User: What is the target, and where does the binder sit on it?

Expert: The target is a bacterial protein containing a GST N-terminal domain, and the sequence may cover only that domain. The site is mostly helical, with a lysine-rich stretch beside an acidic one.

User: The binder is an antibody Fv. Here are the sequences.

Target: MLELYANAGCPYCQKVLKKLSELQIDFIWRSHDFMAGEKSWGFKIGGKTQVPLLLDQQKGVVMYESDSILEYLDEKYS

Starting design: VH: EVQLVESGGGLVQPGGSLRLSCAASGYSIIYDYINWVRQAPGKGLEWVGRIEPASGSTQYSGKFKGRFTISADTSKNTAYLQMNSLRAEDTAVYYCARGDSLGGKEGDVWGQGTLVTVSS VL: DIQMTQSPSSLSASVGDRVTITCRSSQSLKGEFGRIRLEWYQQKPGKAPKLLIYKASSLESGVPSRFSGSGSGTDFTLTISSLQPEDFATYYCFQNRETPYTFGQGTKVEIK

The two are predicted to dock like this:
């Protein structure tokens, strides 16, 4: 199961959400807590306070950057 | 219907400045990139640079050495190409093109182009 | 910077011919996850370019199936399986693997 650490108001997160929908991938939306800073689970997992963050535990992938995430999803899950 | 329309081209003397506009309709520019591409008369296509309007992030061909600046006004759904210190070699038709992030395409929609002539 | 070299620079052909245009990049156009970052554009005189092929081999919506793209790494081909009157144009390859993005010099396809 893919997990996306994200915020609904972030255009980069919205692009990733649109891609996941196009590919019909079920995933876990992990709401990012901007107030938690380095205490957030996104930071503990990825090392930055940045969204979107994609976690693919089955493939052992943790990645930032919406363009990279979009390419990854297209090439590995299409 | 998704459209891009360039404007602001014209005749300018060497050393002059000109600002081109790329007005988008039918979609919001915050979701994609805008590329600027030019074509000198009888010559091939040349990438000038791009902007990601959501962040304001830009990339340029080094050929222009800071003479050109790309910007965007998301409230007007418009990208701009500011050209300074113009030279005769900058005479070209200037196009804007949408870079579709979802498909990984750099020019799925193009404007009609606007002509810039740099002549003494 | 990635240089893009097209061959031939021009060609003459008849309607119905199979036309092949090649493009060579100075570096691999393969992205981090395997996406081939190569596009083909068609341009007719006085008109804006039109996207034909993206990701080396994916056909853009509305483009006739007689157009196809192939290749990987550094060597790429655009093929028109049966040339039509509307296909006489200049064709460009384009890389979006890394900035500055670059076009090939173009291949003009002319009527014989």
């Amino acid at each position: 199961m893919l997990e996306l650490y994200a915020n609904a108001g972030c255009p980069y997160c919205q692009k990733v959400l649109k891609k996941l929908s196009e590919l019909q991938i079920d995933f876990i939306w992990r709401s990012h807590d901007f107030m938690a800073g380095e205490k957030s689970w996104g930071f503990k997992i990825g090392g930055k306070t940045q969204v979107p963050l994609l976690l693919d535990q089955q493939k052992g992938v943790v990645m930032y950057e919406s363009d990279s995430i979009l390419e990854y999803l297209d090439e590995k899950y299409s | 219907e998704v459209q891009l329309v360039e404007s602001g081209g014209g005749l300018v003397q060497p050393g002059g400045s000109l600002r081109l506009s790329c007005a988008a309709s039918g979609y919001s520019i915050i979701y994609d990139y805008i590329n600027w591409v030019r074509q000198a008369p009888g010559k091939g296509l040349e990438w000038v640079g791009r902007i990601e309007p959501a962040s304001g992030s830009t990339q340029y061909s080094g050929k222009f050495k800071g003479r050109f600046t790309i910007s965007a006004d998301t409230s007007k759904n418009t990208a701009y190409l500011q050209m300074n210190s113009l030279r005769a070699e900058d005479t070209a038709v200037y196009y804007c093109a949408r870079g579709d992030s979802l498909g990984g395409k750099e020019g799925d929609v193009w404007g009609q182009g606007t002509l810039v002539t740099v002549s003494s | 910077d990635i240089q893009m070299t097209q061959s031939p620079s021009s060609l003459s052909a008849s309607v119905g011919d199979r036309v092949t245009i090649t493009c060579r990049s100075s570096q691999s156009l393969k992205g981090e996850f395997g996406r081939i970052r190569l596009e083909w554009y068609q341009q007719k005189p006085g008109k804006a370019p039109k996207l034909l092929i993206y990701k080396a081999s994916s056909l853009e919506s509305g483009v006739p199936s007689r157009f196809s793209g192939s290749g990987s790494g550094t060597d790429f081909t655009l093929t028109i399986s049966s040339l039509q009157p509307e296909d006489f144009a200049t064709y460009y390859c384009f890389q979006n693997r890394e900035t500055p993005y670059t076009f090939g010099q173009g291949t003009k396809v002319e009527i014989k």

How does the interface begin?

Expert: All structures and outcomes here are computed, not measured. Numbering is sequential along each chain. HC and LC mark the binder's heavy and light chains, and residues without either label belong to the target.

HC Tyr31, HC Tyr33, HC Glu52 and HC Ser101 hydrogen-bond to Gln14, Asp67, Tyr12 and Lys15, respectively. HC Leu102 lies against Lys15, Lys18, Lys19 and Leu70. LC Phe33 rests on Met63, Ser68, Glu71 and Tyr72. LC Arg35 forms salt bridges with Asp74 and Glu75, and LC Arg37 forms one with Glu71. This design is the current lead, and each step starts from the lead and is compared with it.

User: What does LC G34N do in CDR-L1?

Expert: It ranks far worse. LC Gly34 only grazes Glu71 and Glu75, and with asparagine the complex cannot be placed reliably. Glycine allows backbone shapes that other residues find costly, so the loop may need it to position LC Phe33 and LC Arg35.

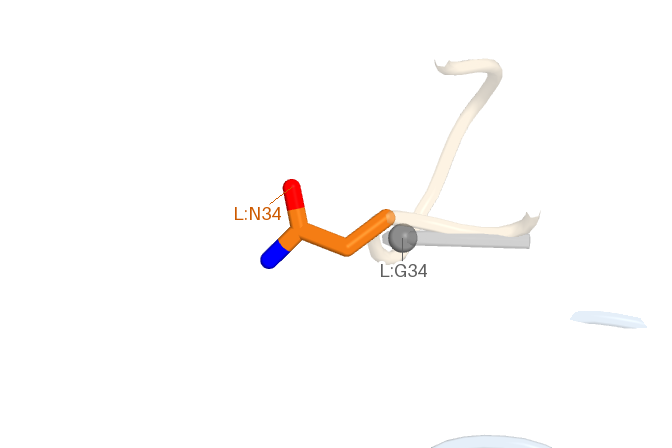
LC G34N is overlaid on the earlier pose with no target residue near enough to draw; close-ups show the old side chain in gray, the new in orange and target residues in blue. Each close-up shows one of several predicted models, with close polar atoms joined by dashes; a bond that most other predictions lack is treated as absent in the text.

User: And HC E52Y, in CDR-H2?

Expert: Predicted binding is weaker. HC Glu52 packs against Tyr12 and hydrogen-bonds to it, though it sits near the like charge of Asp67. With tyrosine the binder takes a different pose, and the ring meets Phe34, Thr49 and Gln50. It may be too bulky for the original spot.

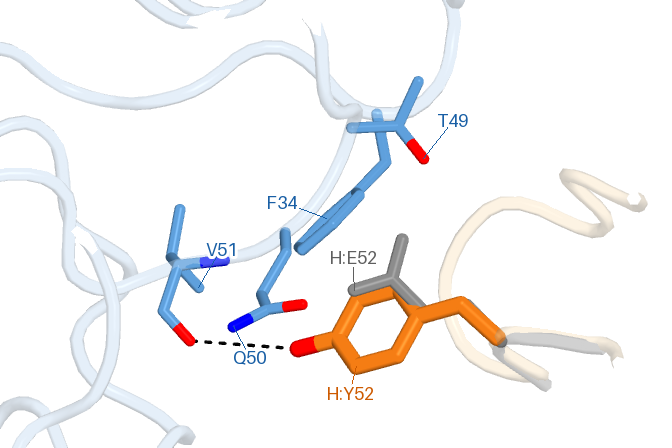
HC E52Y is shown in the new pose with the old binder overlaid, near Phe34, Thr49, Gln50 and Val51.

User: How about HC L102M, in CDR-H3?

Expert: The swap is predicted to be harmless, ranking about the same. Methionine keeps leucine's packing against Lys15, Lys18, Lys19 and Leu70, plus the backbone hydrogen bond to Lys19. Lysine's long carbon stem is greasy, which probably suits either residue. HC Tyr31 gains a backbone hydrogen bond to Lys15 and HC Ala54 settles against Tyr12, but with no clear benefit, so leucine stays.

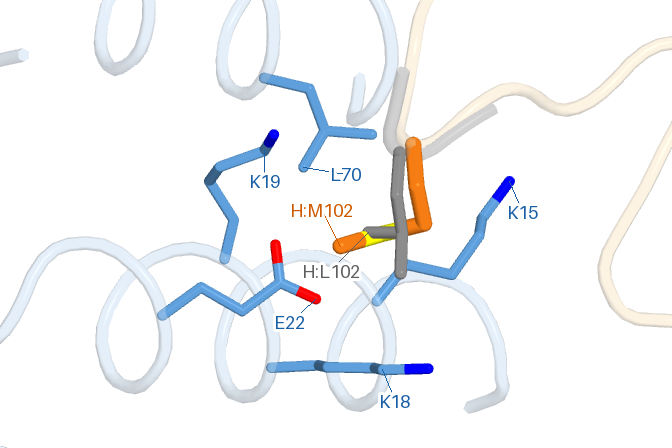
HC L102M is shown with Lys15, Lys18, Lys19, Glu22 and Leu70.

User: What happens with LC E32Y, in CDR-L1?

Expert: This variant is expected to be a much weaker binder. LC Glu32 only brushes Ser68 and Glu71, yet tyrosine leaves no dependable pose. Such faint contacts do not explain the loss.

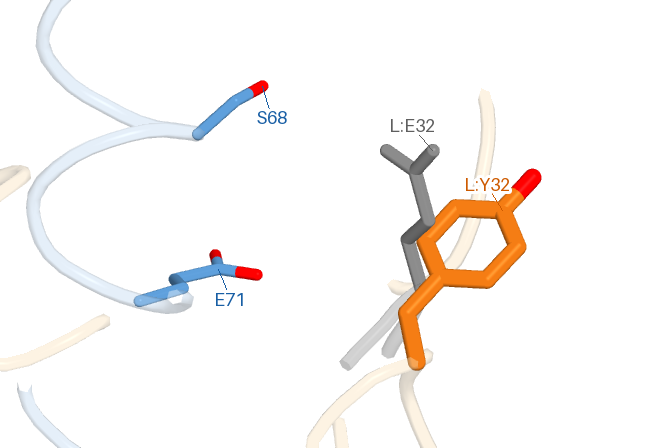
LC E32Y is shown with Ser68 and Glu71.

User: And LC G31S, next door?

Expert: It ranks better and becomes the current lead. LC Gly31 hardly reaches Glu71, whereas serine hydrogen-bonds to it. A small hydroxyl is a good partner for a carboxylate, and it seems to add that bond without crowding the loop.

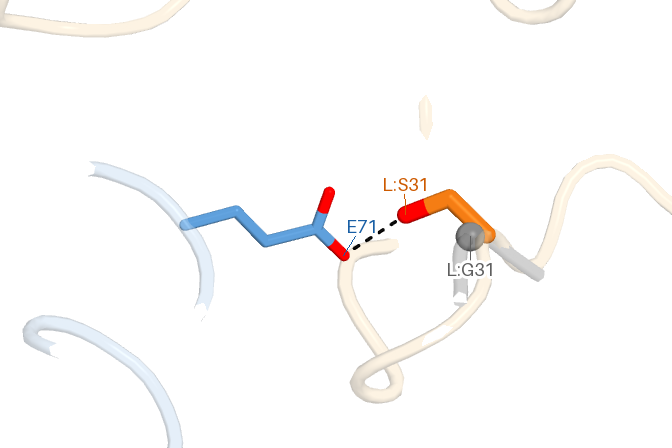
LC G31S is shown with Glu71.

User: What about LC K55N, in CDR-L2?

Expert: It is predicted to be very harmful. LC Lys55 makes only glancing contact with Asp74, but the asparagine variant has no trustworthy placement. A positive charge near this acidic patch may help even without a steady salt bridge.

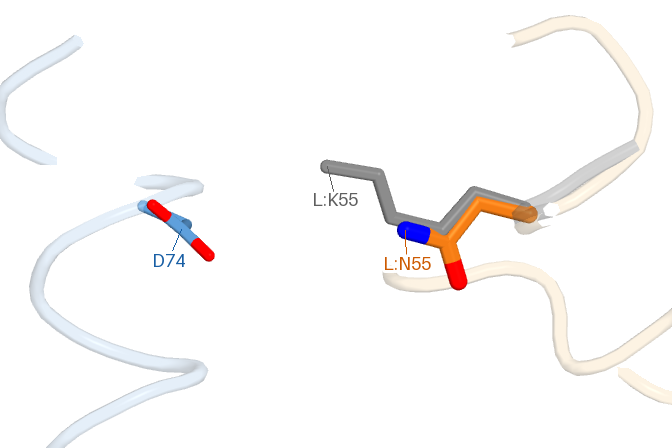
LC K55N is overlaid on the earlier pose beside Asp74.

User: How does LC S31N compare?

Expert: Predicted binding is much weaker. LC Ser31 hydrogen-bonds to Glu71, and although asparagine can also donate hydrogen bonds, no convincing pose emerges. Since both glycine and serine fit, the position probably has room only for something small.

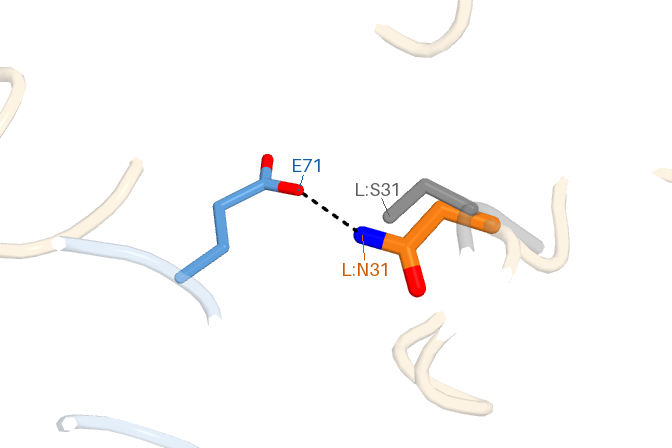
LC S31N is shown with Glu71.

User: What does LC R35Y do in the same loop?

Expert: It ranks far worse. In the current lead, LC Arg35 lies along Glu71 and Glu75, makes a backbone hydrogen bond to Glu71 and forms a salt bridge with Asp74. With tyrosine the pose is uncertain. A rigid, neutral ring is probably a poor substitute for a long, positive side chain among these acids.

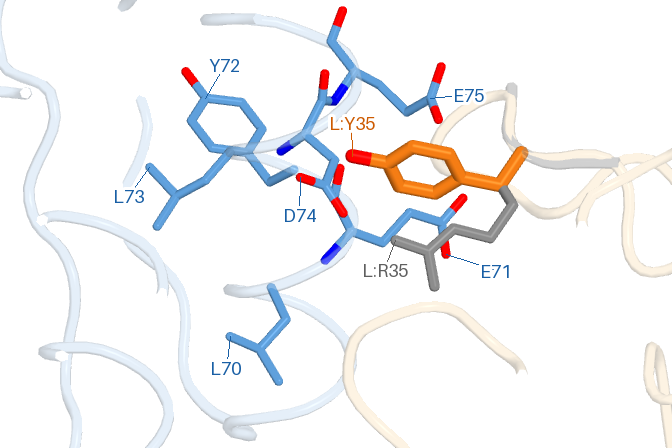
LC R35Y is overlaid on the earlier pose with Leu70, Glu71, Tyr72, Leu73, Asp74 and Glu75.

User: And HC A54Y/S57T, both in CDR-H2?

Expert: The pair is predicted to be helpful, and both swaps enter the current lead. HC Ala54 touches Tyr12, while tyrosine covers Pro11 as well. Neither serine nor threonine at HC 57 holds a steady contact. Elsewhere, HC Tyr31 gains a backbone hydrogen bond to Lys15, HC Tyr33 stops packing against Asp67, and LC Arg35 loses its backbone bond to Glu71. Aromatic rings stack well on proline, making HC Tyr54 a plausible contributor, but neither swap is tested alone.

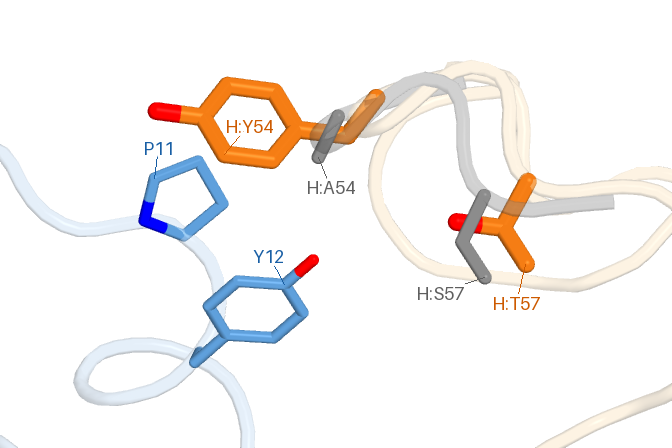
HC A54Y/S57T is shown with Pro11 and Tyr12.

User: What comes of LC F33L/R35M?

Expert: The result is expected to be a far weaker binder. In the current lead, LC Phe33 spreads across Met63, Ser68, Glu71, Tyr72 and Glu75, with a backbone hydrogen bond to Glu71. LC Arg35 pairs with Asp74 and Glu75. The variant yields no reliable pose. Leucine offers less surface and methionine no charge, and either or both could be responsible.

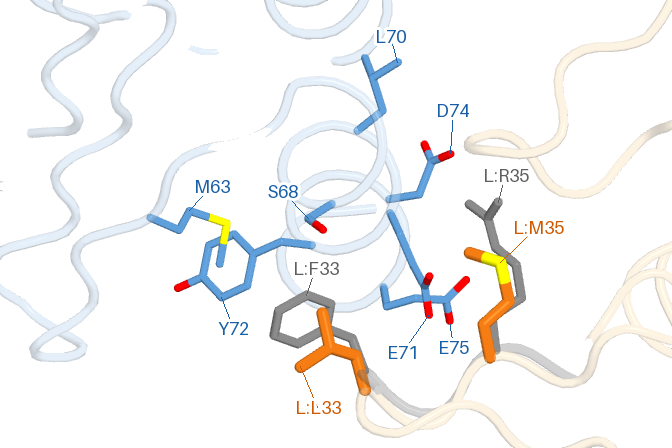
LC F33L/R35M is overlaid on the earlier pose with Met63, Ser68, Leu70, Glu71, Tyr72, Asp74 and Glu75.

User: How does HC S101D fare in CDR-H3?

Expert: It ranks far worse. In the current lead, HC Ser101 only skims Lys15, Asp67 and Leu70. Aspartate presses against Leu70 and brings its negative charge close to Asp67, so repulsion is a likely cause. HC Tyr31 also loses its packing against Lys15, and a new salt bridge between LC Lys55 and Asp74 does not compensate.

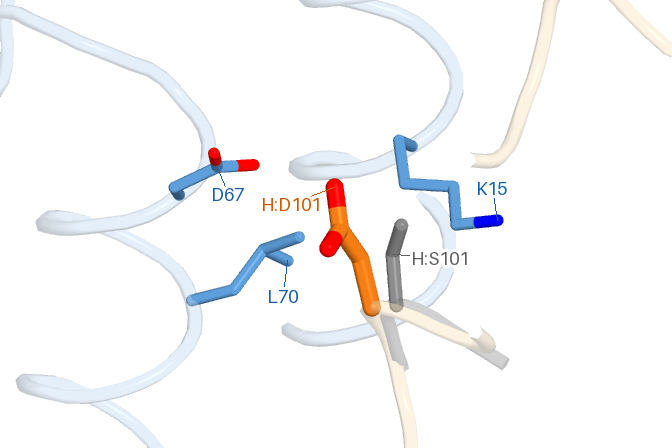
HC S101D is shown with Lys15, Asp67 and Leu70.

User: And HC L102W?

Expert: Predicted binding is weaker. Tryptophan keeps leucine's contacts with Lys15, Lys18 and Leu70, but loses both the packing and the backbone hydrogen bond at Lys19. The broad ring seems to fit less well than leucine or methionine. LC Lys55 again pairs with Asp74, without rescuing the design.

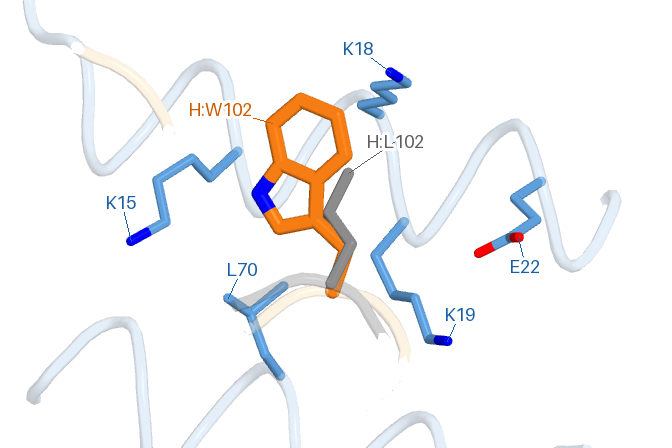
HC L102W is shown with Lys15, Lys18, Lys19, Glu22 and Leu70.

User: What about HC L102Q?

Expert: That swap is predicted to be very harmful. Where leucine nestles among the lysines and Leu70, glutamine gives no credible pose. It is close to methionine in size but polar, which suggests that this spot needs a hydrophobic side chain as well as a moderate size.

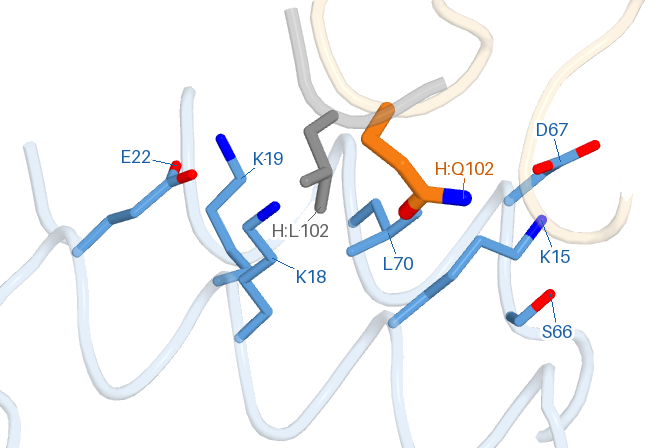
HC L102Q is overlaid on the earlier pose with Lys15, Lys18, Lys19, Glu22, Ser66, Asp67 and Leu70.

User: What does HC E52M do?

Expert: It ranks far worse. Methionine removes the like charge near Asp67, but it cannot reproduce glutamate's hydrogen bond to Tyr12, and the binder's placement becomes unreliable. Together with the tyrosine result, this suggests that the carboxylate's bond matters more than the repulsion it brings.

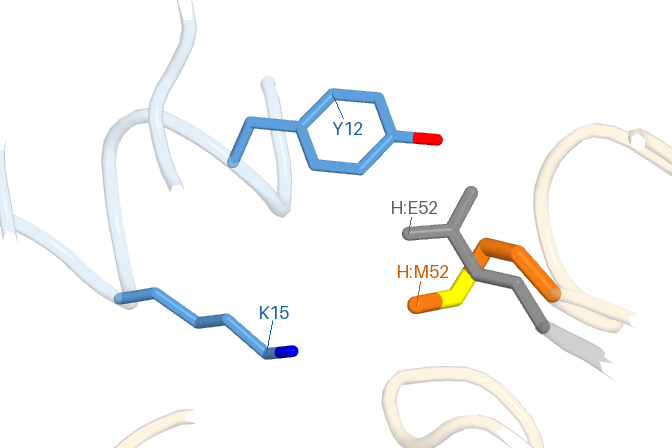
HC E52M is shown with Tyr12 and Lys15.

User: And HC E52D?

Expert: It is expected to be a stronger binder and becomes the current lead. Aspartate keeps both the hydrogen bond and the packing with Tyr12. One carbon shorter than glutamate, it no longer sits close to Asp67, so it probably preserves the useful bond while easing the repulsion.

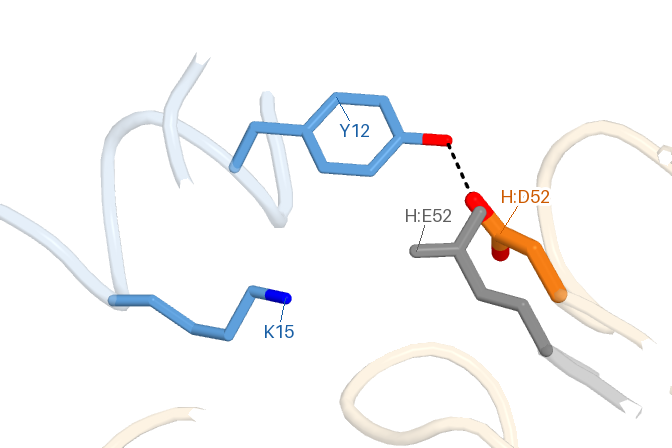
HC E52D is shown with Tyr12 and Lys15.

User: Which design comes out best overall?

Expert: The one carrying LC G31S and HC E52D/A54Y/S57T. It ranks far better than the start, though its predicted interface is only moderately confident.

Final design: VH: EVQLVESGGGLVQPGGSLRLSCAASGYSIIYDYINWVRQAPGKGLEWVGRIDPYSGTTQYSGKFKGRFTISADTSKNTAYLQMNSLRAEDTAVYYCARGDSLGGKEGDVWGQGTLVTVSS VL: DIQMTQSPSSLSASVGDRVTITCRSSQSLKSEFGRIRLEWYQQKPGKAPKLLIYKASSLESGVPSRFSGSGSGTDFTLTISSLQPEDFATYYCFQNRETPYTFGQGTKVEIK

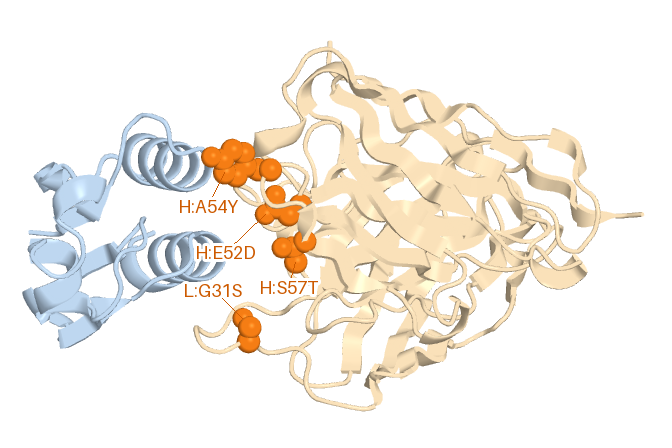
The whole final complex is shown with the target in pale blue, the binder in pale orange and side chains that differ from the start as orange spheres.

User: So what does this target want from a binder?

Expert: On the acidic helix, the predictions favor positive charge and small hydrogen-bond donors: LC Arg35 for Asp74 and Glu75, and LC Arg37 and LC Ser31 for Glu71. Beside them, LC Phe33 lays a broad ring over Met63, Tyr72 and their neighbors.

Against the stems of Lys15, Lys18 and Lys19, they favor a medium hydrophobic side chain, leucine or methionine, at HC 102. Next to it, the small, neutral HC Ser101 hydrogen-bonds to Lys15 in the final design. At Tyr12 they favor a short carboxylate, HC Asp52. HC Tyr54, introduced together with HC Thr57, covers Pro11 and Tyr12, with HC Ile30 also resting on Pro11. HC Tyr31 and HC Tyr33 supply hydrogen bonds to Gln14 and Asp67.

The predictions argue against negative charge close to Asp67, bulky or polar residues at HC 102, and giving up the carboxylate at HC 52 or the charge at LC 35. They also favor keeping LC 31 small and leaving LC Glu32, LC Gly34 and LC Lys55 in place, since even these lightly contacting residues prove costly to replace in the swaps tried.